# Design review: a minibinder against the sulfurtransferase TusA

Target, TusA from Hyphomicrobiales (possibly a single domain of the protein): MTAPDTSEPGQHLDLRGLKCPLPVLRSRKALTELKPGTVLVVEASDPMSVIDIPHMCNEDGHTLLAQDKTGDSLRFTIRRGAQKNEG

Starting design, a 70-residue minibinder: SSDYEGWTQEEAEREFRKMMGDEDEYERQVLKVLEEKGEKADEFIEEVLENASGVRREVAERVVKKYRAR

The predicted pose of the binder on its target:
Amino acid sequence: MTAPDTSEPGQHLDLRGLKCPLPVLRSRKALTELKPGTVLVVEASDPMSVIDIPHMCNEDGHTLLAQDKTGDSLRFTIRRGAQKNEG
Amino acid sequence: SSDYEGWTQEEAEREFRKMMGDEDEYERQVLKVLEEKGEKADEFIEEVLENASGVRREVAERVVKKYRAR
Repeated sequence: MTAPDTSEPGQHLDLRGLKCPLPVLRSRKALTELKPGTVLVVEASDPMSVIDIPHMCNEDGHTLLAQDKTGDSLRFTIRRGAQKNEG
Repeated sequence: SSDYEGWTQEEAEREFRKMMGDEDEYERQVLKVLEEKGEKADEFIEEVLENASGVRREVAERVVKKYRAR
């Protein structure tokens, strides 16, 4: 059996409808619960998310792999960074 | 309103300030986004401020003031 690491599907957060600062705070908490290297996909609709989520990634050492807008939905693809070291 | 799921407004504002960390770095990121939007920056600003309150509004207003002074 092969378990491809980068295609694990289960890490999605739908935070559309939540207002700042909830999208970034929920994303931050979810990332602390993931193992380093795990990918989290976050969907949000609050416009501040385009600032807050990349900033959180920078501060906490996560990698923002992609940022997309589809209609009114914002999608962020984030790779959980190393745990005890700021990268 | 204090409709942050699971958090009071004070708790959400406190956690947001922790997420901001270095306030100058956060404001620089906000300015960068506004500059990248160019002609659409005013639309973004209006959208952000339409329902902003608390610390979200305080920070947005400070950065908008800096952006427009340039």

The site was a largely helical surface drawn from two stretches of the target. One began with loop residues C20 and P21 and continued into a helix bearing nonpolar L22, V24 and L25 and basic R26, R28 and K29. The other began at loop residue D46 and continued through helical P47, M48, V50, I51, D52, H55 and M56 to E59. The binder faced this surface with its N-terminal loop and four helices.

All structures and outcomes described here were computed, by modelling each complex and evaluating its interface, and none was measured. Each variant added one mutation to the running best and was compared with it. Mutations always refer to binder residues.

## Binder helices 1 and 2 around target H55

Y26N, in binder helix 2, was predicted to bind far more weakly than the starting design. The tyrosine had rested against target I51 and H55 while hydrogen bonding to target D52. Asparagine can also form hydrogen bonds, but it is much shorter and has no ring, so it probably could not fill either role. The variant gave no reliable model of the complex, which left its contacts unknown.

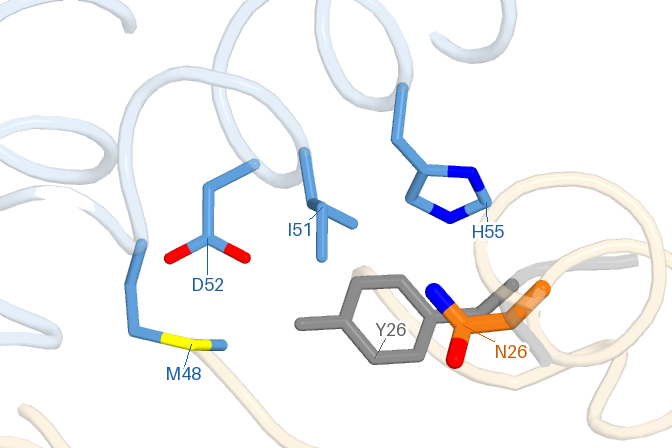
Y26N with target M48, I51, D52 and H55, showing the old side chain in gray, the new one in orange and target residues in blue. These views use one predicted model apiece and draw its polar contacts as dashes; the text counts only contacts that most of the models share.

M20A, in binder helix 1, ranked lower than the starting design. The methionine had been linked to target H55 by a backbone hydrogen bond, which alanine could in principle make too, and the variant could not be placed on the target with confidence. The contacts therefore did not explain the drop, although the longer side chain may have helped hold that backbone in position.

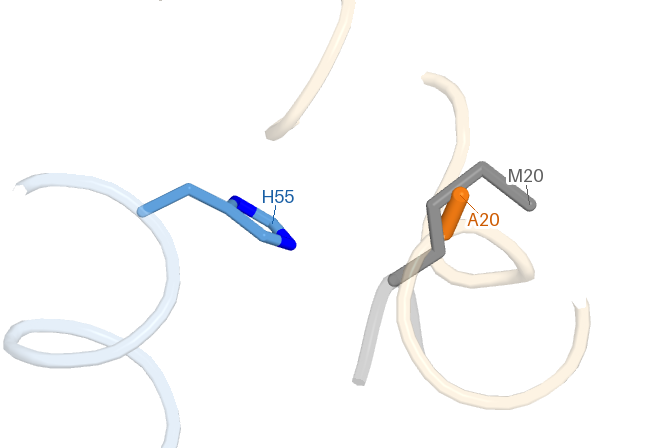
M20A beside target H55.

D22L, in the loop between binder helices 1 and 2, left the ranking about where it was. Neither aspartate nor leucine kept up any contact with the target. Elsewhere, binder R56 picked up target P21 and binder V48 lost target P47, with no evident net effect. The starting design remained the running best.

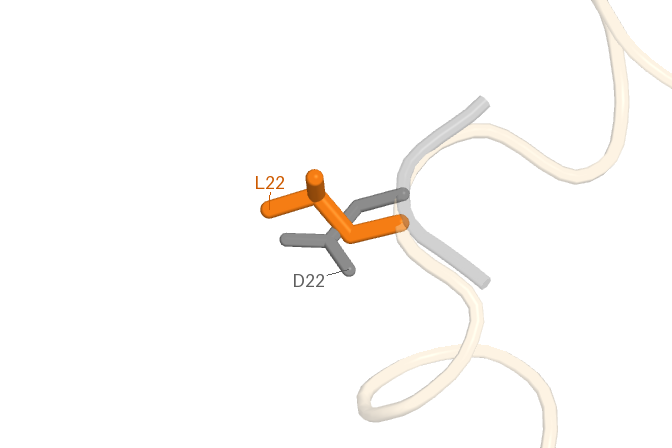
D22L on the binder, with no target residue near enough to be drawn.

## The target loop at C20 and D46

R56Q, in binder helix 4, was computed to be favorable and became the running best. Arginine had lain against target C20 and M48 and formed a salt bridge with target D46, whereas glutamine sat against target C20 and P21. Binder helix 1 also engaged target R28, through a salt bridge from E15 and a contact from M19. A smaller, neutral side chain may have let the binder settle in a way that more than repaid the lost charge pair.

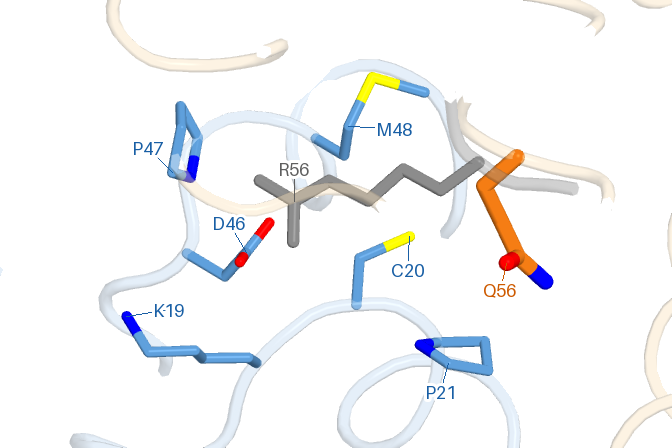
R56Q among target C20, P21, D46, P47 and M48.

## The flanks at target R26 and P47, and the surface between them

E5N, in the binder's N-terminal loop, made little difference to predicted binding and was not kept. Glutamate had formed a salt bridge with target R26, which asparagine only grazed. Charge pairs at the edge of an interface compete with water, and this one seemed to contribute little.

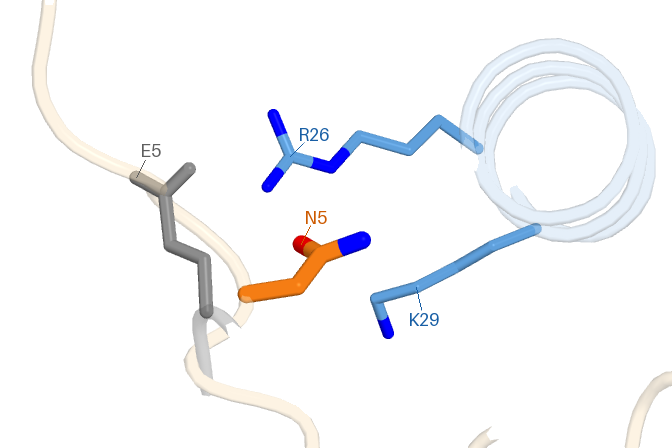
E5N near target R26 and K29, with the earlier binder superimposed on the new pose.

F44H, in binder helix 3, ranked far lower than the running best. Phenylalanine had covered a nonpolar patch made of target P47, V50 and I51. Histidine merely brushed P47 and V50, and the salt bridge from binder E15 to target R28 disappeared as well. The smaller, more polar ring was probably a poor match for side chains that offered it no hydrogen-bonding partner.

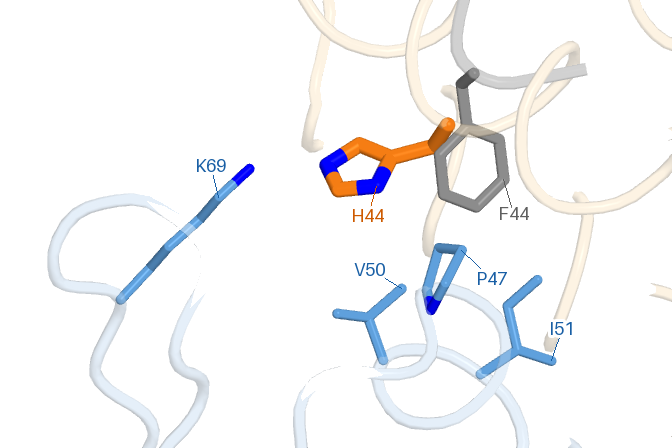
F44H with target P47, V50, I51 and K69.

E5L was computed to be roughly neutral, so glutamate stayed. Like asparagine, leucine gave up the salt bridge and made only glancing contact with target R26. With acidic, polar and nonpolar residues ranking alike, binder position 5 appeared to have little influence on the interface.

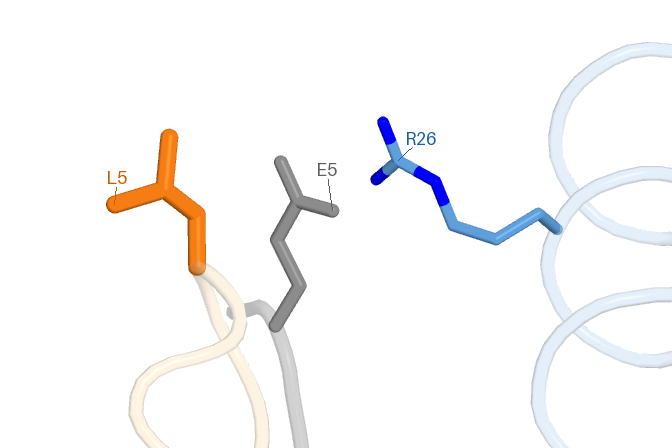
E5L next to target R26.

Y26L was computed to be strongly unfavorable. As with asparagine at this position, no dependable bound arrangement emerged. Leucine is nonpolar enough to suit target I51, but it has neither a flat ring to lay against target H55 nor a hydroxyl for target D52. Together the two substitutions suggested that tyrosine's combination of reach, ring and hydrogen bonding mattered, without showing which feature mattered most.

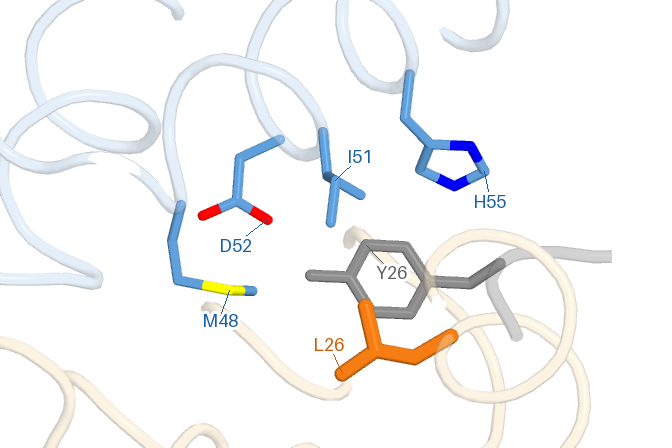
Y26L with target M48, I51, D52 and H55.

F44W ranked about level with the running best and was not carried forward. Tryptophan kept target V50 and I51 and exchanged P47 for M48. Across the interface, binder Y4, A12 and F16 gained contacts with target R26, P21 and D52, respectively, while binder E15 lost its salt bridge to target R28. The patch apparently had room for a larger, mostly nonpolar ring, though the added contacts brought no net benefit.

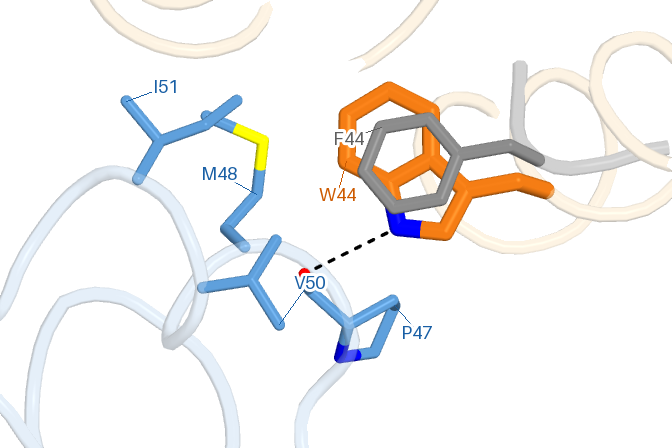
F44W against target P47, M48, V50 and I51.

## Binder helix 1 along target P21 to R28

With M19Y, predicted binding became much weaker. Methionine had reached between the two target stretches, touching V24, R28, D52, H55 and M56, and tyrosine retained only V24 and M56. Binder E15 also lost target L25 and R28, and binder Y26 lost target H55. New contacts from binder Y4 to target K29 and from binder Y26 to target M48 did not make up the difference. A rigid ring probably could not follow the space that flexible methionine occupied, and so disturbed its neighbors.

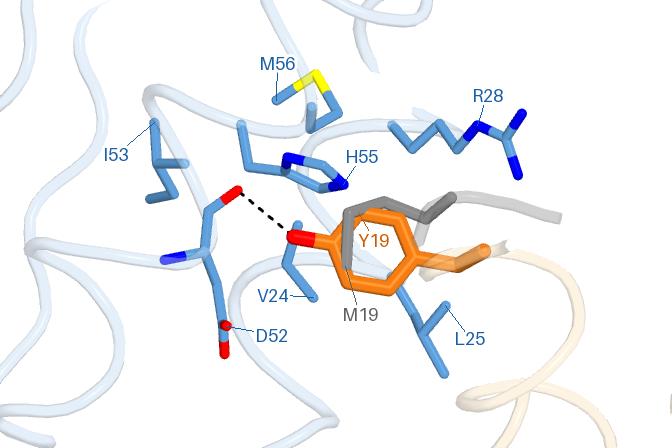
M19Y among target V24, L25, R28, D52, H55 and M56.

A12L was predicted to bind more tightly, making R56Q+A12L the running best. Alanine had scarcely reached target L25, while leucine extended to target P21 and L22. The binder's N-terminal loop also changed partners: D3 met target R26, Y4 gained target L25 and R26, and W7 left target L25. On the other flank, binder F44 and V48 lost target P47. The simplest reading was that leucine filled an underused nonpolar space, although the surrounding shifts may have contributed.

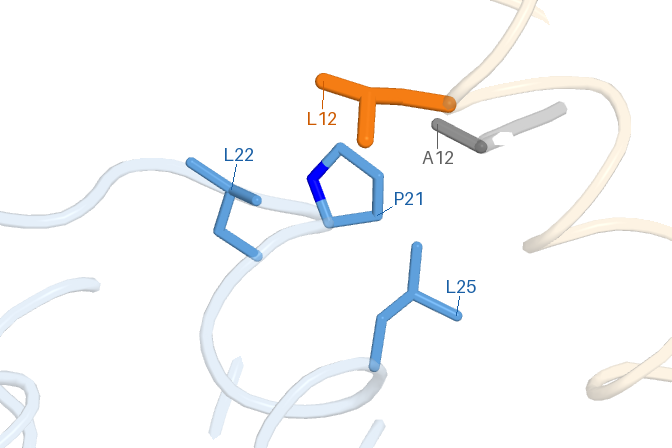
A12L with target P21, L22 and L25.

## The rim at target P47, L22 and C20

N51A, in binder helix 3, ranked higher and was carried forward, giving R56Q+A12L+N51A. Both asparagine and alanine touched target P47, and nothing changed elsewhere, so the contacts did not account for the gain. Alanine favors helices more than asparagine does, and it avoids placing a polar amide against a proline ring. Either effect could have helped.

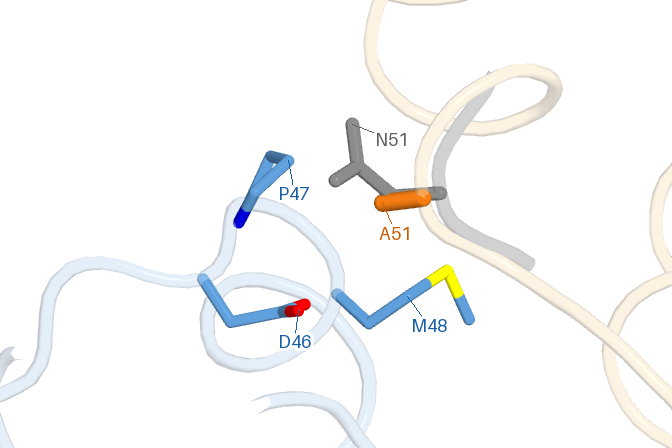
N51A beside target D46, P47 and M48.

Y4L, in the binder's N-terminal loop, was predicted to bind far more weakly. Tyrosine had spanned target L22, L25 and R26, but leucine reached only L22. Binder E5 took up contact and a salt bridge with target R26, and binder W7 returned to target L25, while binder F16 lost target V24 and binder A52 lost target M48. The neighboring loop residues apparently could not substitute for a broad ring lying across this part of the target helix.

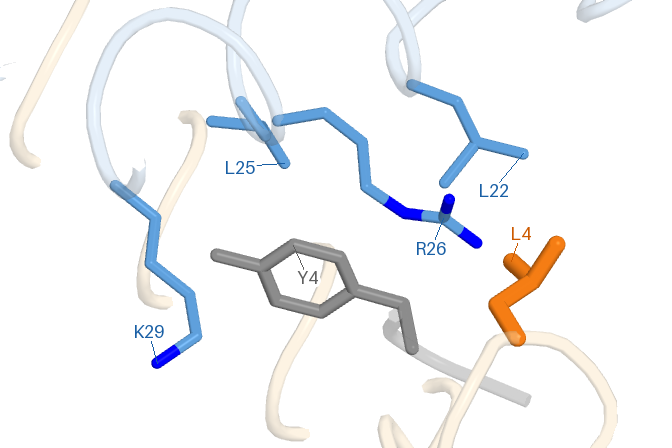
Y4L with target L22, L25, R26 and K29.

F44Y produced no appreciable change in rank, and phenylalanine was retained. Tyrosine preserved the contacts with target V50 and I51, touched target P47 and hydrogen bonded to its backbone. A close approach of like charges, binder E25 and target E59, also went away. These changes looked helpful, but the new hydrogen bond may only have repaid the cost of taking the hydroxyl out of water.

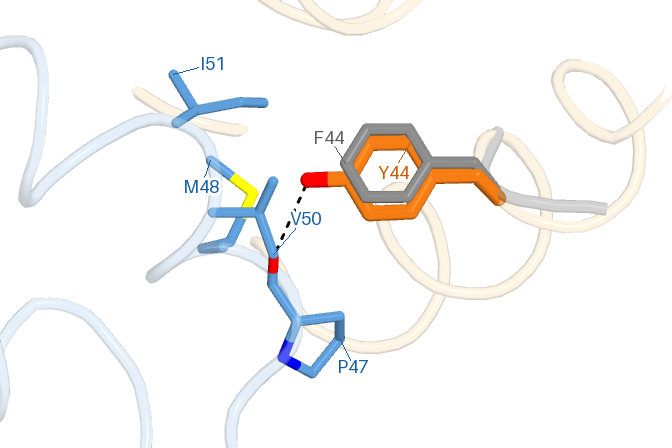
F44Y against target P47, M48, V50 and I51.

Q56I was computed to be unfavorable. In the running best at this stage, glutamine lay against target C20 and M48 and hydrogen bonded to target D52. Isoleucine touched target C20 and P21, but its side chain could not make that bond. Binder A52 also lost target M48, although binder F44 regained target P47 and binder E25 moved clear of target E59. Since glutamine outranked both arginine and isoleucine, in different backgrounds, a neutral, polar side chain of moderate length seemed to suit this position.

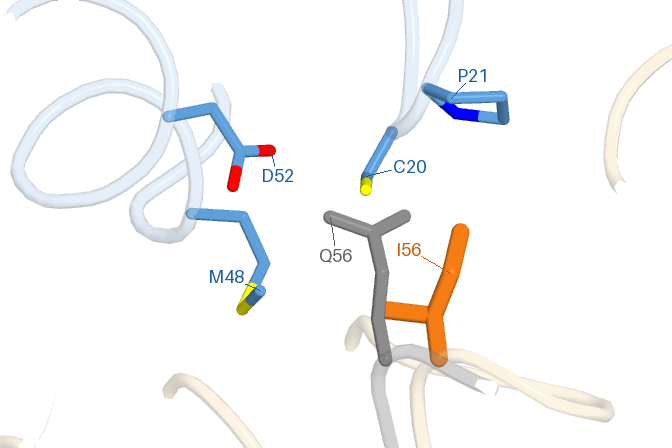
Q56I among target C20, P21, M48 and D52.

## The binder's N-terminal loop at target R26 and K29

D3R left predicted binding essentially unchanged and was not adopted. Aspartate had touched target R26, and arginine touched target K29 instead. Adding a positive charge beside these basic residues might have been expected to carry a penalty. Its absence suggested that a side chain this near the binder's terminus had room to adjust.

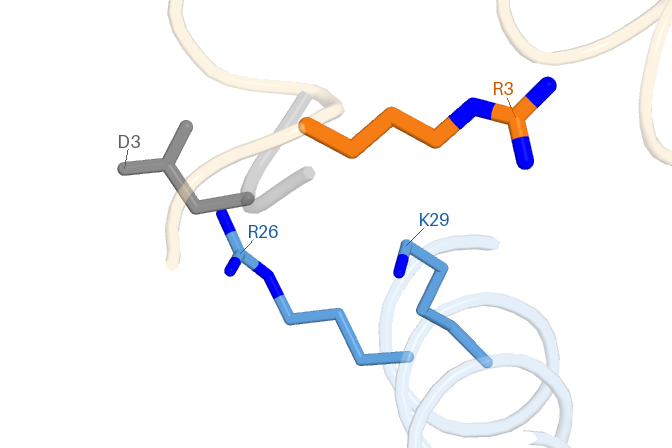
D3R near target R26 and K29.

Y4F ranked about the same as the running best, which kept its tyrosine. Phenylalanine covered the same target residues, L22, L25 and R26, and the only change elsewhere was that binder E25 no longer sat close to target E59. Set beside Y4L, this result implied that the aromatic ring did the work at binder position 4 and that the hydroxyl was dispensable.

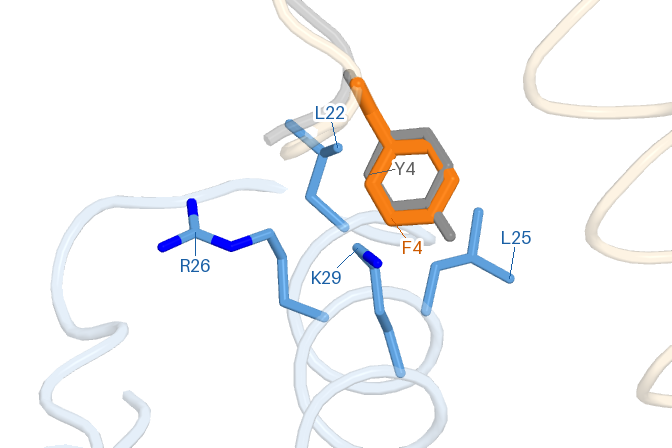
Y4F with target L22, L25, R26 and K29.

## Contacts with target M48 and L25

A52G, in the loop after binder helix 3, was predicted to bind more weakly. The alanine methyl group had rested on target M48, while glycine made only faint contact with target C20 and M48. Losing that small nonpolar contact was a plausible cause, as was the extra flexibility that glycine gives a loop.

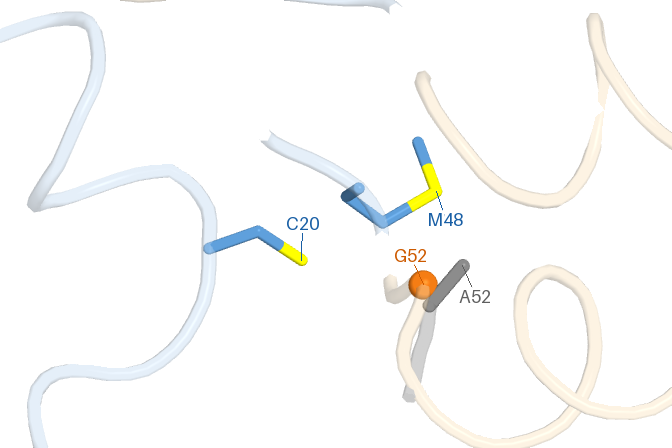
A52G beside target C20 and M48.

E15K, in binder helix 1, ranked far lower. Both glutamate and lysine lay against target L25. Around them, binder W7 gained target L22 and L25, binder Y4 lost target L25, and binder F16 lost target V24. These exchanges did not clearly explain so large a drop. Repulsion from the basic target helix was a reasonable inference, because binder E15 had paired with target R28 in an earlier model, although that salt bridge was absent from the running best.

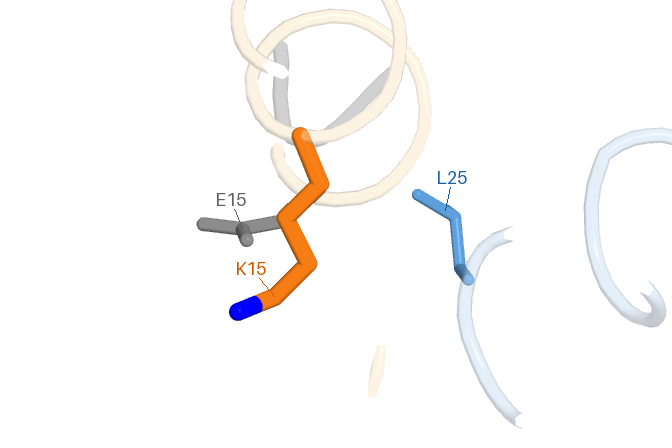
E15K next to target L25.

## The interface as a whole

The best design overall was R56Q+A12L+N51A, which was predicted to bind far more tightly than the start and had a confidently modelled interface.

Its sequence: SSDYEGWTQEELEREFRKMMGDEDEYERQVLKVLEEKGEKADEFIEEVLEAASGVQREVAERVVKKYRAR

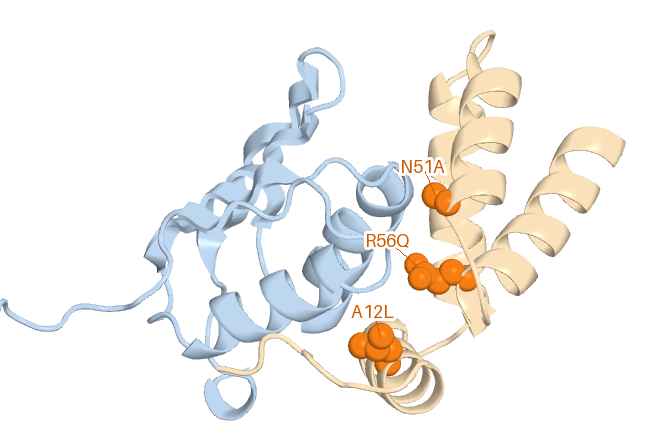
The whole final complex, with the target in pale blue, the binder in pale orange and the side chains changed by R56Q+A12L+N51A as orange spheres.

The predictions favored a binder anchored by aromatic side chains across the site. Binder position 4 needed a ring, tyrosine or phenylalanine, over target L22, L25 and R26. Binder position 26 did best with tyrosine, which met target I51 and H55 and hydrogen bonded to D52. Binder position 44 accepted phenylalanine, tyrosine or tryptophan over target V50 and I51.

Around those anchors, the models preferred leucine at binder position 12 against target P21 and L22, flexible methionine at 19 between target V24 and M56, methionine at 20, and glutamate over lysine at 15. Near the target's C20, P47 and M48, they favored alanine at binder positions 51 and 52 and glutamine at 56. Binder positions 3, 5 and 22 were indifferent to the substitutions tried.

The largest predicted penalties came from removing the ring at binder position 4 or 26, or from placing histidine at 44, tyrosine at 19 or lysine at 15. Shortening binder M20 or A52, or putting isoleucine at 56, also carried a cost. Overall, the predictions rewarded well-fitted coverage of the target's nonpolar surface more consistently than individual salt bridges or added hydrogen bonds at its edge.